Student: How does a small helical binder grip a surface where greasy patches lie among charged side chains? My target is a cytokinin riboside 5'-monophosphate phosphoribohydrolase from a Bdellovibrionales bacterium.

Target sequence: MVRSVVVFCSSSDKISPLYFSEMTLLAEELVKNNFKIIYGGARLGLMGRLADAALKLGGEVVGVIPEYLNKPGIVHESLSELIIVNDLLDRKKKMLSLADAVIAAPGGMGTIDEITEVISLKQLDEHKKPILFHNFVDYWRPLLEYFEELHARGMISQELSDLYTYHESAQAVAQELLATGRGLNEAPRV

Starting minibinder, 64 residues: QPPEDMTLEEAKEFIREYLYNEQGNENLEGYLEEIEEMLEDMTLDEAREAVAIIAAYMERKARR

Modelled complex:
Amino acid sequence: MVRSVVVFCSSSDKISPLYFSEMTLLAEELVKNNFKIIYGGARLGLMGRLADAALKLGGEVVGVIPEYLNKPGIVHESLSELIIVNDLLDRKKKMLSLADAVIAAPGGMGTIDEITEVISLKQLDEHKKPILFHNFVDYWRPLLEYFEELHARGMISQELSDLYTYHESAQAVAQELLATGRGLNEAPRV
Amino acid sequence: QPPEDMTLEEAKEFIREYLYNEQGNENLEGYLEEIEEMLEDMTLDEAREAVAIIAAYMERKARR
């Protein structure tokens, strides 16, 4: 059963309001379905929107932030729990360890770093956690198409559908989490 | 692509229609309120950018 979800997403405030509205919906879907939210602990961009929207609905939000970013104006100061780690590598490790499933919402290079590491670890059988792209308005298309090319060239040997899925709406992401959580932990599996 | 002369109200209506119907987000009163609050606060430039994003996506989807 999936009970906690880590969300990787943008910290930029310079993006379309469309992304902020969709992040509010994702937060609402996750809290409505009783998922604990794990994220990078910042108050900026979509990260801040995720935490604020979830907390407003009484959701549980756990942030993981490296010590050097634990400063006023960067760190979210109202989280359910804040875990301070040594650096960005420890942050990624800790976030994954706390999560039963992984969501990549729209984001930049940091999001790509986080999601590709999680995919790589899954390919190496280091974990079996569901990995979902929140592919709002086809945001992730260039990256996902590149993964298809890598697979076609033999650079990724596993079927991509065994590694991750992608969904166009927050509701579809939540529905997949619930369906996948049933398959991982719910009877009947026989 | 939005027309050069698309008004703010036309852009907002395009965005509203997309979010209500094409994305399938019809489930929560709080979500509908969020959409309307976003639209109320949008500048013309923001609305035109959002239309461009949605229109590009719809065009790619139609090609499939």

Tutor: It has to cover the greasy patches without stranding polar groups away from water. Initially, the binder's second and third helices lie over the target's Pro17, Leu18, Leu25 and Val137, with salt bridges to its Arg49 and Asp138. Every structure here, and every verdict on binding, is computed rather than measured. Each round is compared with the parent sequence, the best so far, and only improvements carry forward.

Student: Do E46L and A50I together help or hurt?

Tutor: They hurt badly, in the prediction. In the binder's third helix, Leu46 still meets target Pro17 and Ile50 still meets target Leu18. However, binder Met38 loses Leu18 and binder Met42 loses Pro17, while new contacts form around binder residues 28 to 31. The branched isoleucine may prop the helices off this patch, though the two changes cannot be separated.

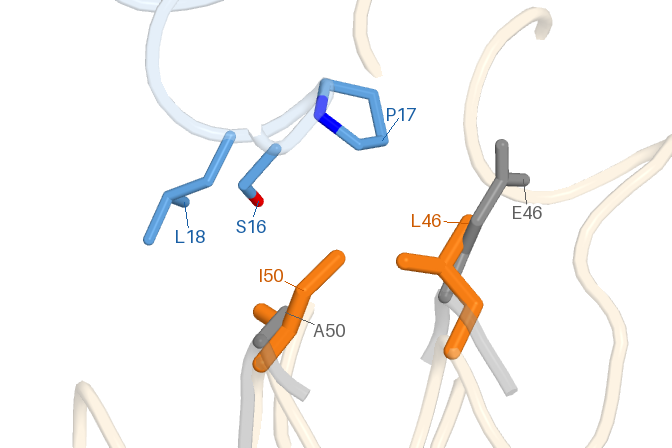
A50I and E46L beside target Ser16, Pro17 and Leu18, with old side chains gray, new ones orange and target residues blue. Only one of the repeated predictions is pictured each time, with dashes for its possible hydrogen bonds; a bond that most other predictions lack is treated as absent in the text.

Student: So if I introduce E46P, does binding go down?

Tutor: Yes, predicted binding drops. Binder Glu46 rests against target Pro17, whereas proline only grazes it. Proline also restricts the backbone, which may disturb the third helix.

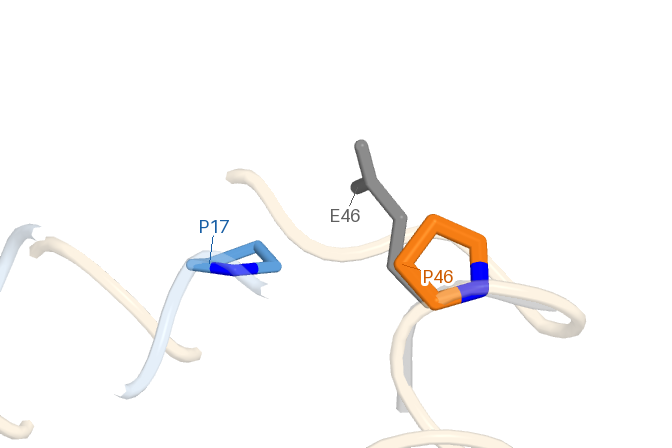
E46P beside target Pro17.

Student: Is the interaction with the target likely to be reinforced by E46T?

Tutor: No, it is likely left as is. Threonine keeps the contact with target Pro17, suggesting that binder position 46 needs no negative charge.

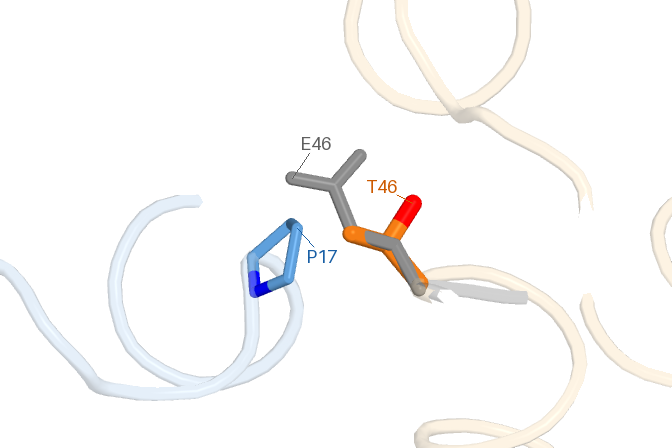
E46T beside target Pro17.

Student: Which direction does binding move with E34K and R60I?

Tutor: Downward, as modelled. In the binder's second helix, Glu34 touches target Ser21 and Thr24 and pairs with Arg49; lysine turns instead to target Leu25 and Glu28. In the third helix, binder Arg60 pairs with target Asp138 and hydrogen-bonds to the backbone of Val137. Isoleucine can do neither and hardly reaches Asp138. Either change could be responsible.

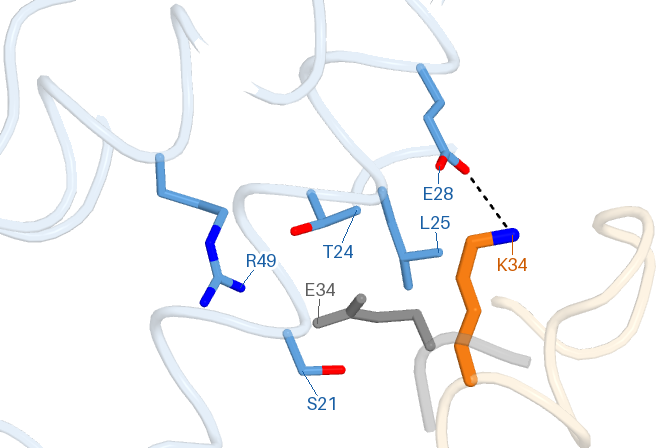
E34K among target Ser21, Thr24, Leu25, Glu28 and Arg49.

Student: Do E46D and A50L help or hurt?

Tutor: They are predicted to hurt greatly. The complex has no reliable placement, so I cannot say what becomes of the contacts with target Pro17 and Leu18. Both pairs that enlarge binder Ala50 fare badly, hinting at limited room, but both also alter position 46.

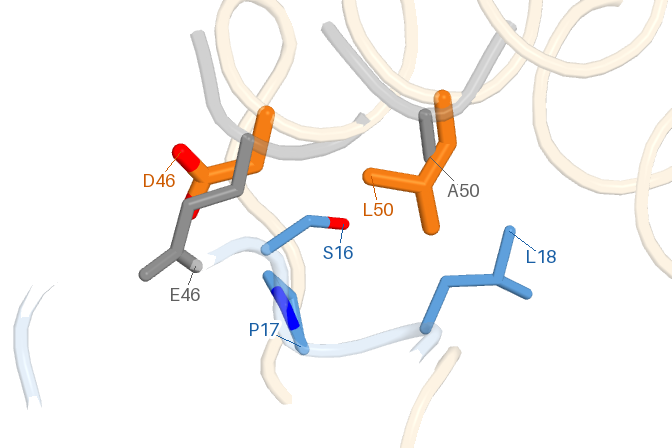
A50L and E46D near target Ser16, Pro17 and Leu18.

Student: If I introduce E34A, does binding go down?

Tutor: No, computed binding holds steady. Alanine gives up target Ser21 and the Arg49 salt bridge and only brushes Thr24, while binder Tyr31 gains a backbone hydrogen bond to target Glu28. The bridge seems dispensable, which shifts suspicion in round four toward the added lysine or the lost Arg60.

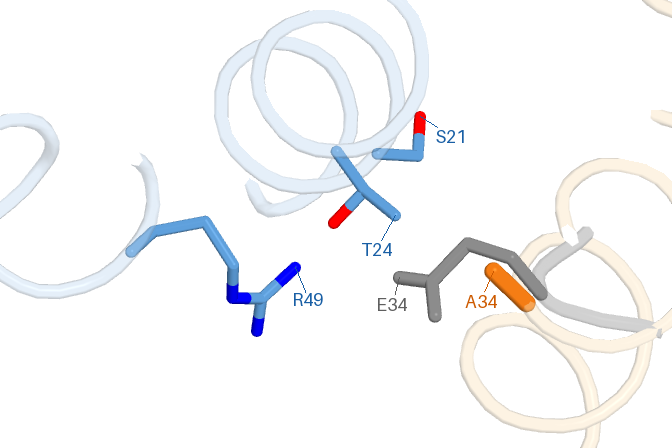
E34A near target Ser21, Thr24 and Arg49.

Student: Are E49V and Y57W likely to reinforce the interaction?

Tutor: No, they likely undermine it. Binder Glu49 only skims target Ser16, and valine has no lasting contact. In the third helix, binder Tyr57 lies against target Val137 and Asp138 and hydrogen-bonds to Glu168. Tryptophan touches all three but loses that bond. A larger ring may sit poorly between two acids, though valine's weak helix preference could also matter.

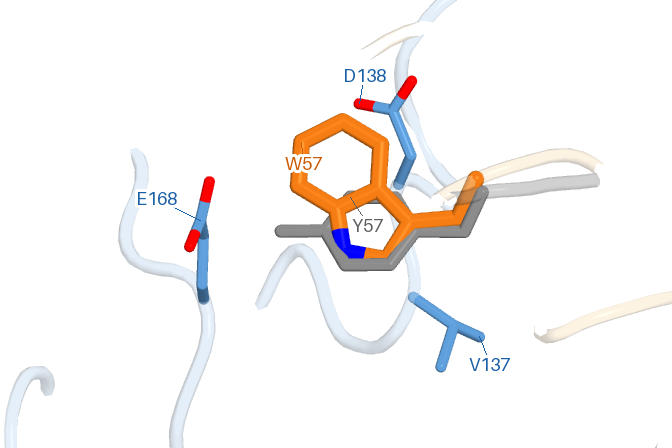
Y57W beside target Val137, Asp138 and Glu168.

Student: Which way does binding move with L32M and Y57A?

Tutor: Upward, in the prediction, and this becomes the parent sequence. Binder position 32 has no persistent target contact with either side chain. Ala57 keeps only target Val137, but binder Leu19 now reaches target Phe136, and binder Asn25 hydrogen-bonds to target Ser169 and touches Gln171. Removing the ring may let the binder settle differently, although Met32 could contribute from within the fold.

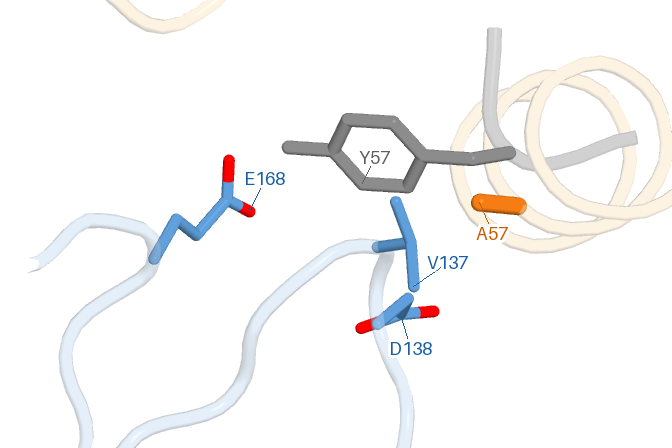
Y57A beside target Val137, Asp138 and Glu168.

Student: Does N25Y help or hurt?

Tutor: It helps, as computed, and joins the parent sequence. In the loop after the binder's first helix, Asn25 bonds to target Ser169 and touches Gln171. Tyrosine instead lies against target Leu25 and Ser169 and hydrogen-bonds to Glu22. A ring with a polar tip plausibly suits a greasy spot next to an acid. Binder Leu28 picks up target Gln171, while binder Glu26 loses its backbone bond to that residue and binder Glu34 loses its bridge to target Arg49.

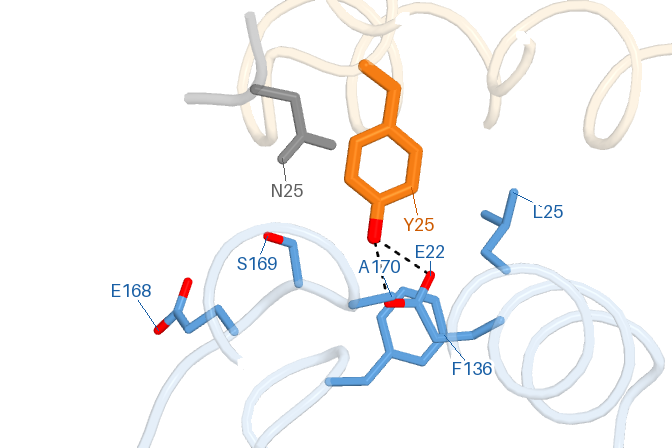
N25Y, with the old binder laid onto the new pose, near target Glu22, Leu25, Phe136, Glu168, Ser169 and Ala170.

Student: So if I introduce Y25R and Y31F, does binding go down?

Tutor: Yes, it is expected to drop. Binder Arg25 forms a salt bridge with target Glu22 and a hydrogen bond to Gln171, but leaves Leu25. In the second helix, binder Tyr31 touches target Leu25, Glu29 and Gln171, hydrogen-bonding to Glu29 and the Gln171 backbone; phenylalanine keeps only Leu25. The new polar contacts apparently fail to cover the combined losses.

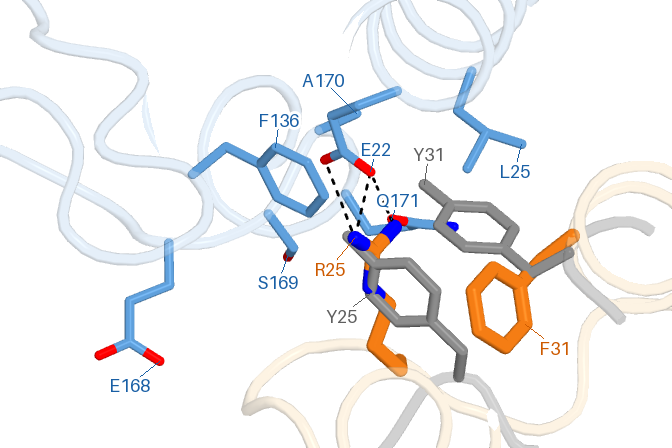
Y25R and Y31F near target Glu22, Leu25, Phe136, Glu168, Ser169, Ala170 and Gln171.

Student: Is the interaction likely to be reinforced by Y31A?

Tutor: No, it likely stays as it is. Alanine also keeps only target Leu25, but other binder residues may compensate: Gln23 reaches target Phe136, Tyr25 bonds to the backbone of target Ala170, and Leu28 meets target Glu29. Since Tyr31's hydrogen bonds seem expendable, Y25R looks the likelier cause of the previous drop.

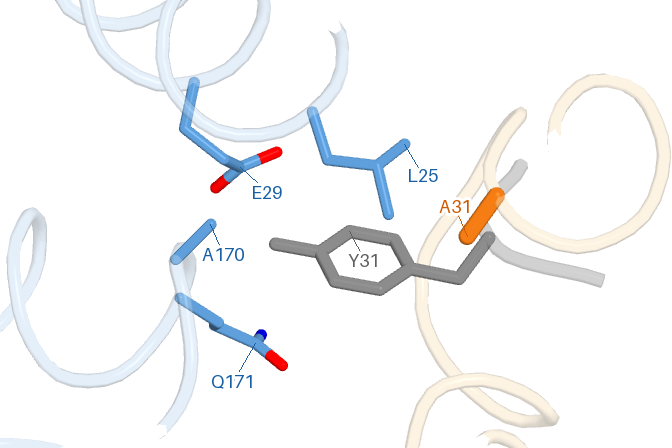
Y31A near target Leu25, Glu29, Ala170 and Gln171.

Student: Which direction does binding move with Y31R?

Tutor: Steeply downward, as modelled. Arginine keeps target Leu25 and forms a salt bridge with Glu29, but loses Gln171 and comes close to target Lys32. Alanine tolerates losing Gln171, so the positive charge beside Lys32 is a plausible cause. Even a restored bridge from binder Glu34 to target Arg49 does not offset the loss.

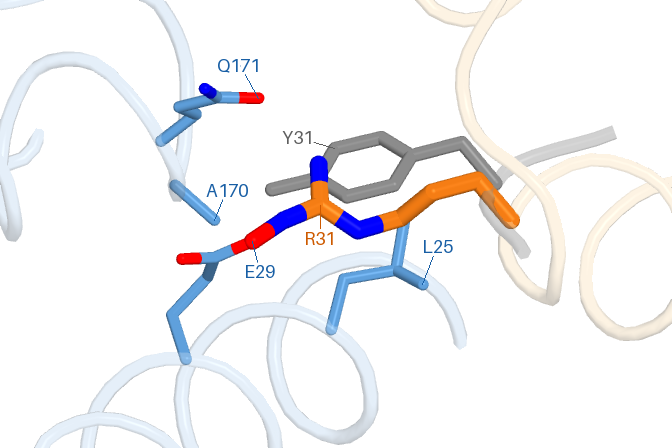
Y31R near target Leu25, Glu29, Ala170 and Gln171.

Student: Do Y25V and R60Y help or hurt?

Tutor: They hurt substantially, in the prediction. Binder Val25 makes no lasting contact, giving up target Glu22, Leu25 and Ser169. Binder Tyr60 touches target Arg141 and hydrogen-bonds to Glu145, but lacks arginine's bridge to Asp138 and its bonds to the Val137 and Asp138 backbone. Two apparent anchors go at once, so their shares are unknown.

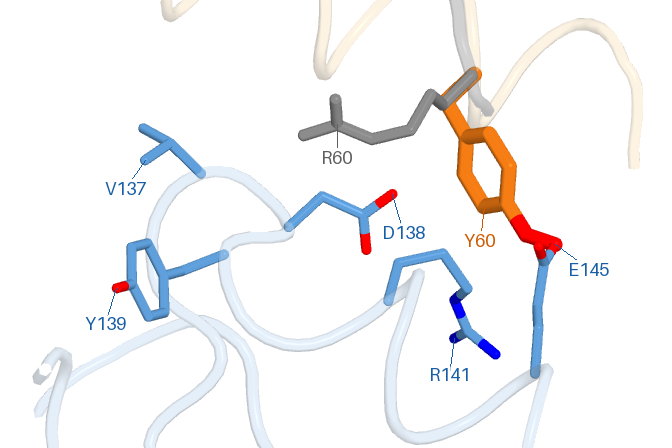
R60Y near target Val137, Asp138, Tyr139, Arg141 and Glu145.

Student: If I introduce I15L, does binding go down?

Tutor: No, predicted binding is about the same. Ile15, in the binder's first helix, hardly reaches target Leu18, and leucine has no consistent contact. This similar side chain probably serves the fold equally well.

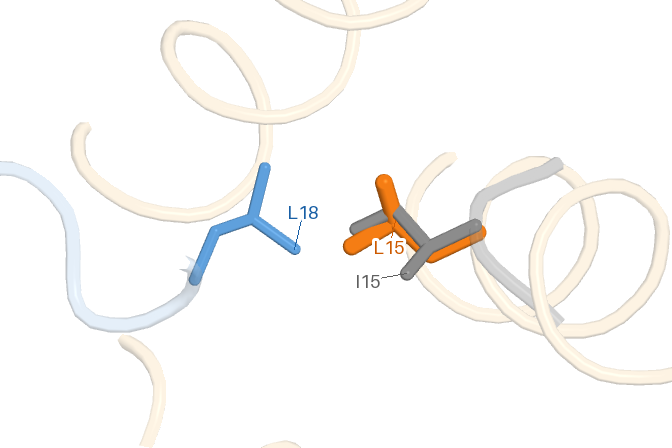
I15L near target Leu18.

Student: Are E34A and A57F likely to reinforce the interaction?

Tutor: No, they likely undermine it severely. Binder Ala34 loses target Ser21 and Leu25 and only brushes Thr24. Binder Phe57 adds contact with target Asp138 and Glu168 but offers them no hydrogen bond. Meanwhile binder Leu19 loses target Phe136, and binder Arg60 loses its bond to the target Asp138 backbone. E34A alone is neutral in the starting design, so I suspect the ring, although the parent sequence differs here.

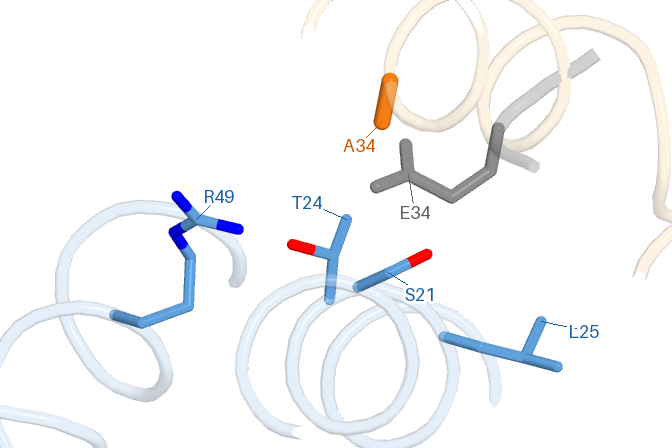
E34A near target Ser21, Thr24, Leu25 and Arg49.

Student: Which way does binding move with Y31R and R60G?

Tutor: Far downward, as computed. Binder Arg31 pairs with target Glu28 and Glu29 but again sits near Lys32. Binder Gly60 loses the bonds to target Val137 and Asp138 and scarcely reaches Arg141. Y31R fares very badly by itself, so glycine's cost cannot be read from this round.

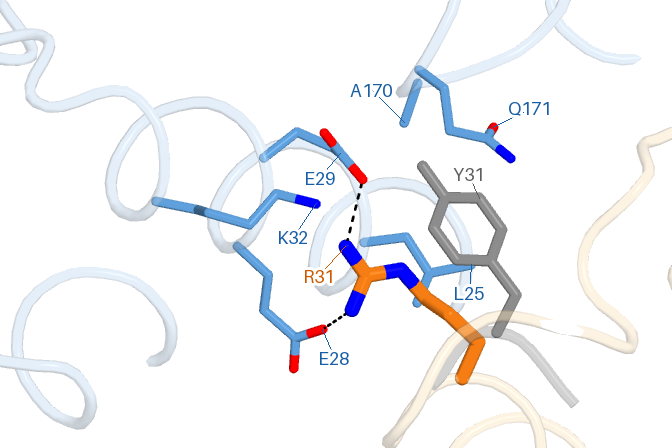
Y31R among target Leu25, Glu28, Glu29, Lys32, Ala170 and Gln171.

Student: Which design is best overall?

Tutor: The one carrying N25Y, L32M and Y57A. It is predicted to bind far better than the start, with a confidently modelled interface.

Final sequence: QPPEDMTLEEAKEFIREYLYNEQGYENLEGYMEEIEEMLEDMTLDEAREAVAIIAAAMERKARR

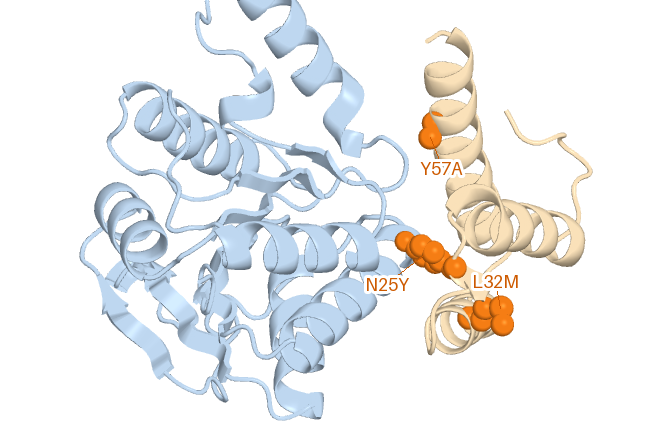
The whole final complex, with the target pale blue, the binder pale orange and side chains that differ from the start as orange spheres.

Student: What does this target want from a binder?

Tutor: The predictions favor a close nonpolar fit. Binder Met38, Met42, Ala50, Ile53 and Ile54 cover target Pro17 and Leu18, and binder Leu19 meets target Phe136, though of these only Ala50 is varied. They favor small side chains at binder positions 50 and 57, and arginine at 60 for target Asp138 and the nearby backbone, all inferred from paired changes. The clearest single gain is tyrosine at binder position 25, spanning target Leu25 and Glu22.

Binder positions 31 and 34 tolerate alanine, and 46 tolerates threonine. The predictions argue against proline at 46, arginine at 31 near target Lys32, and probably bulk at 50 or 57. A new salt bridge is not enough to make a change favorable here.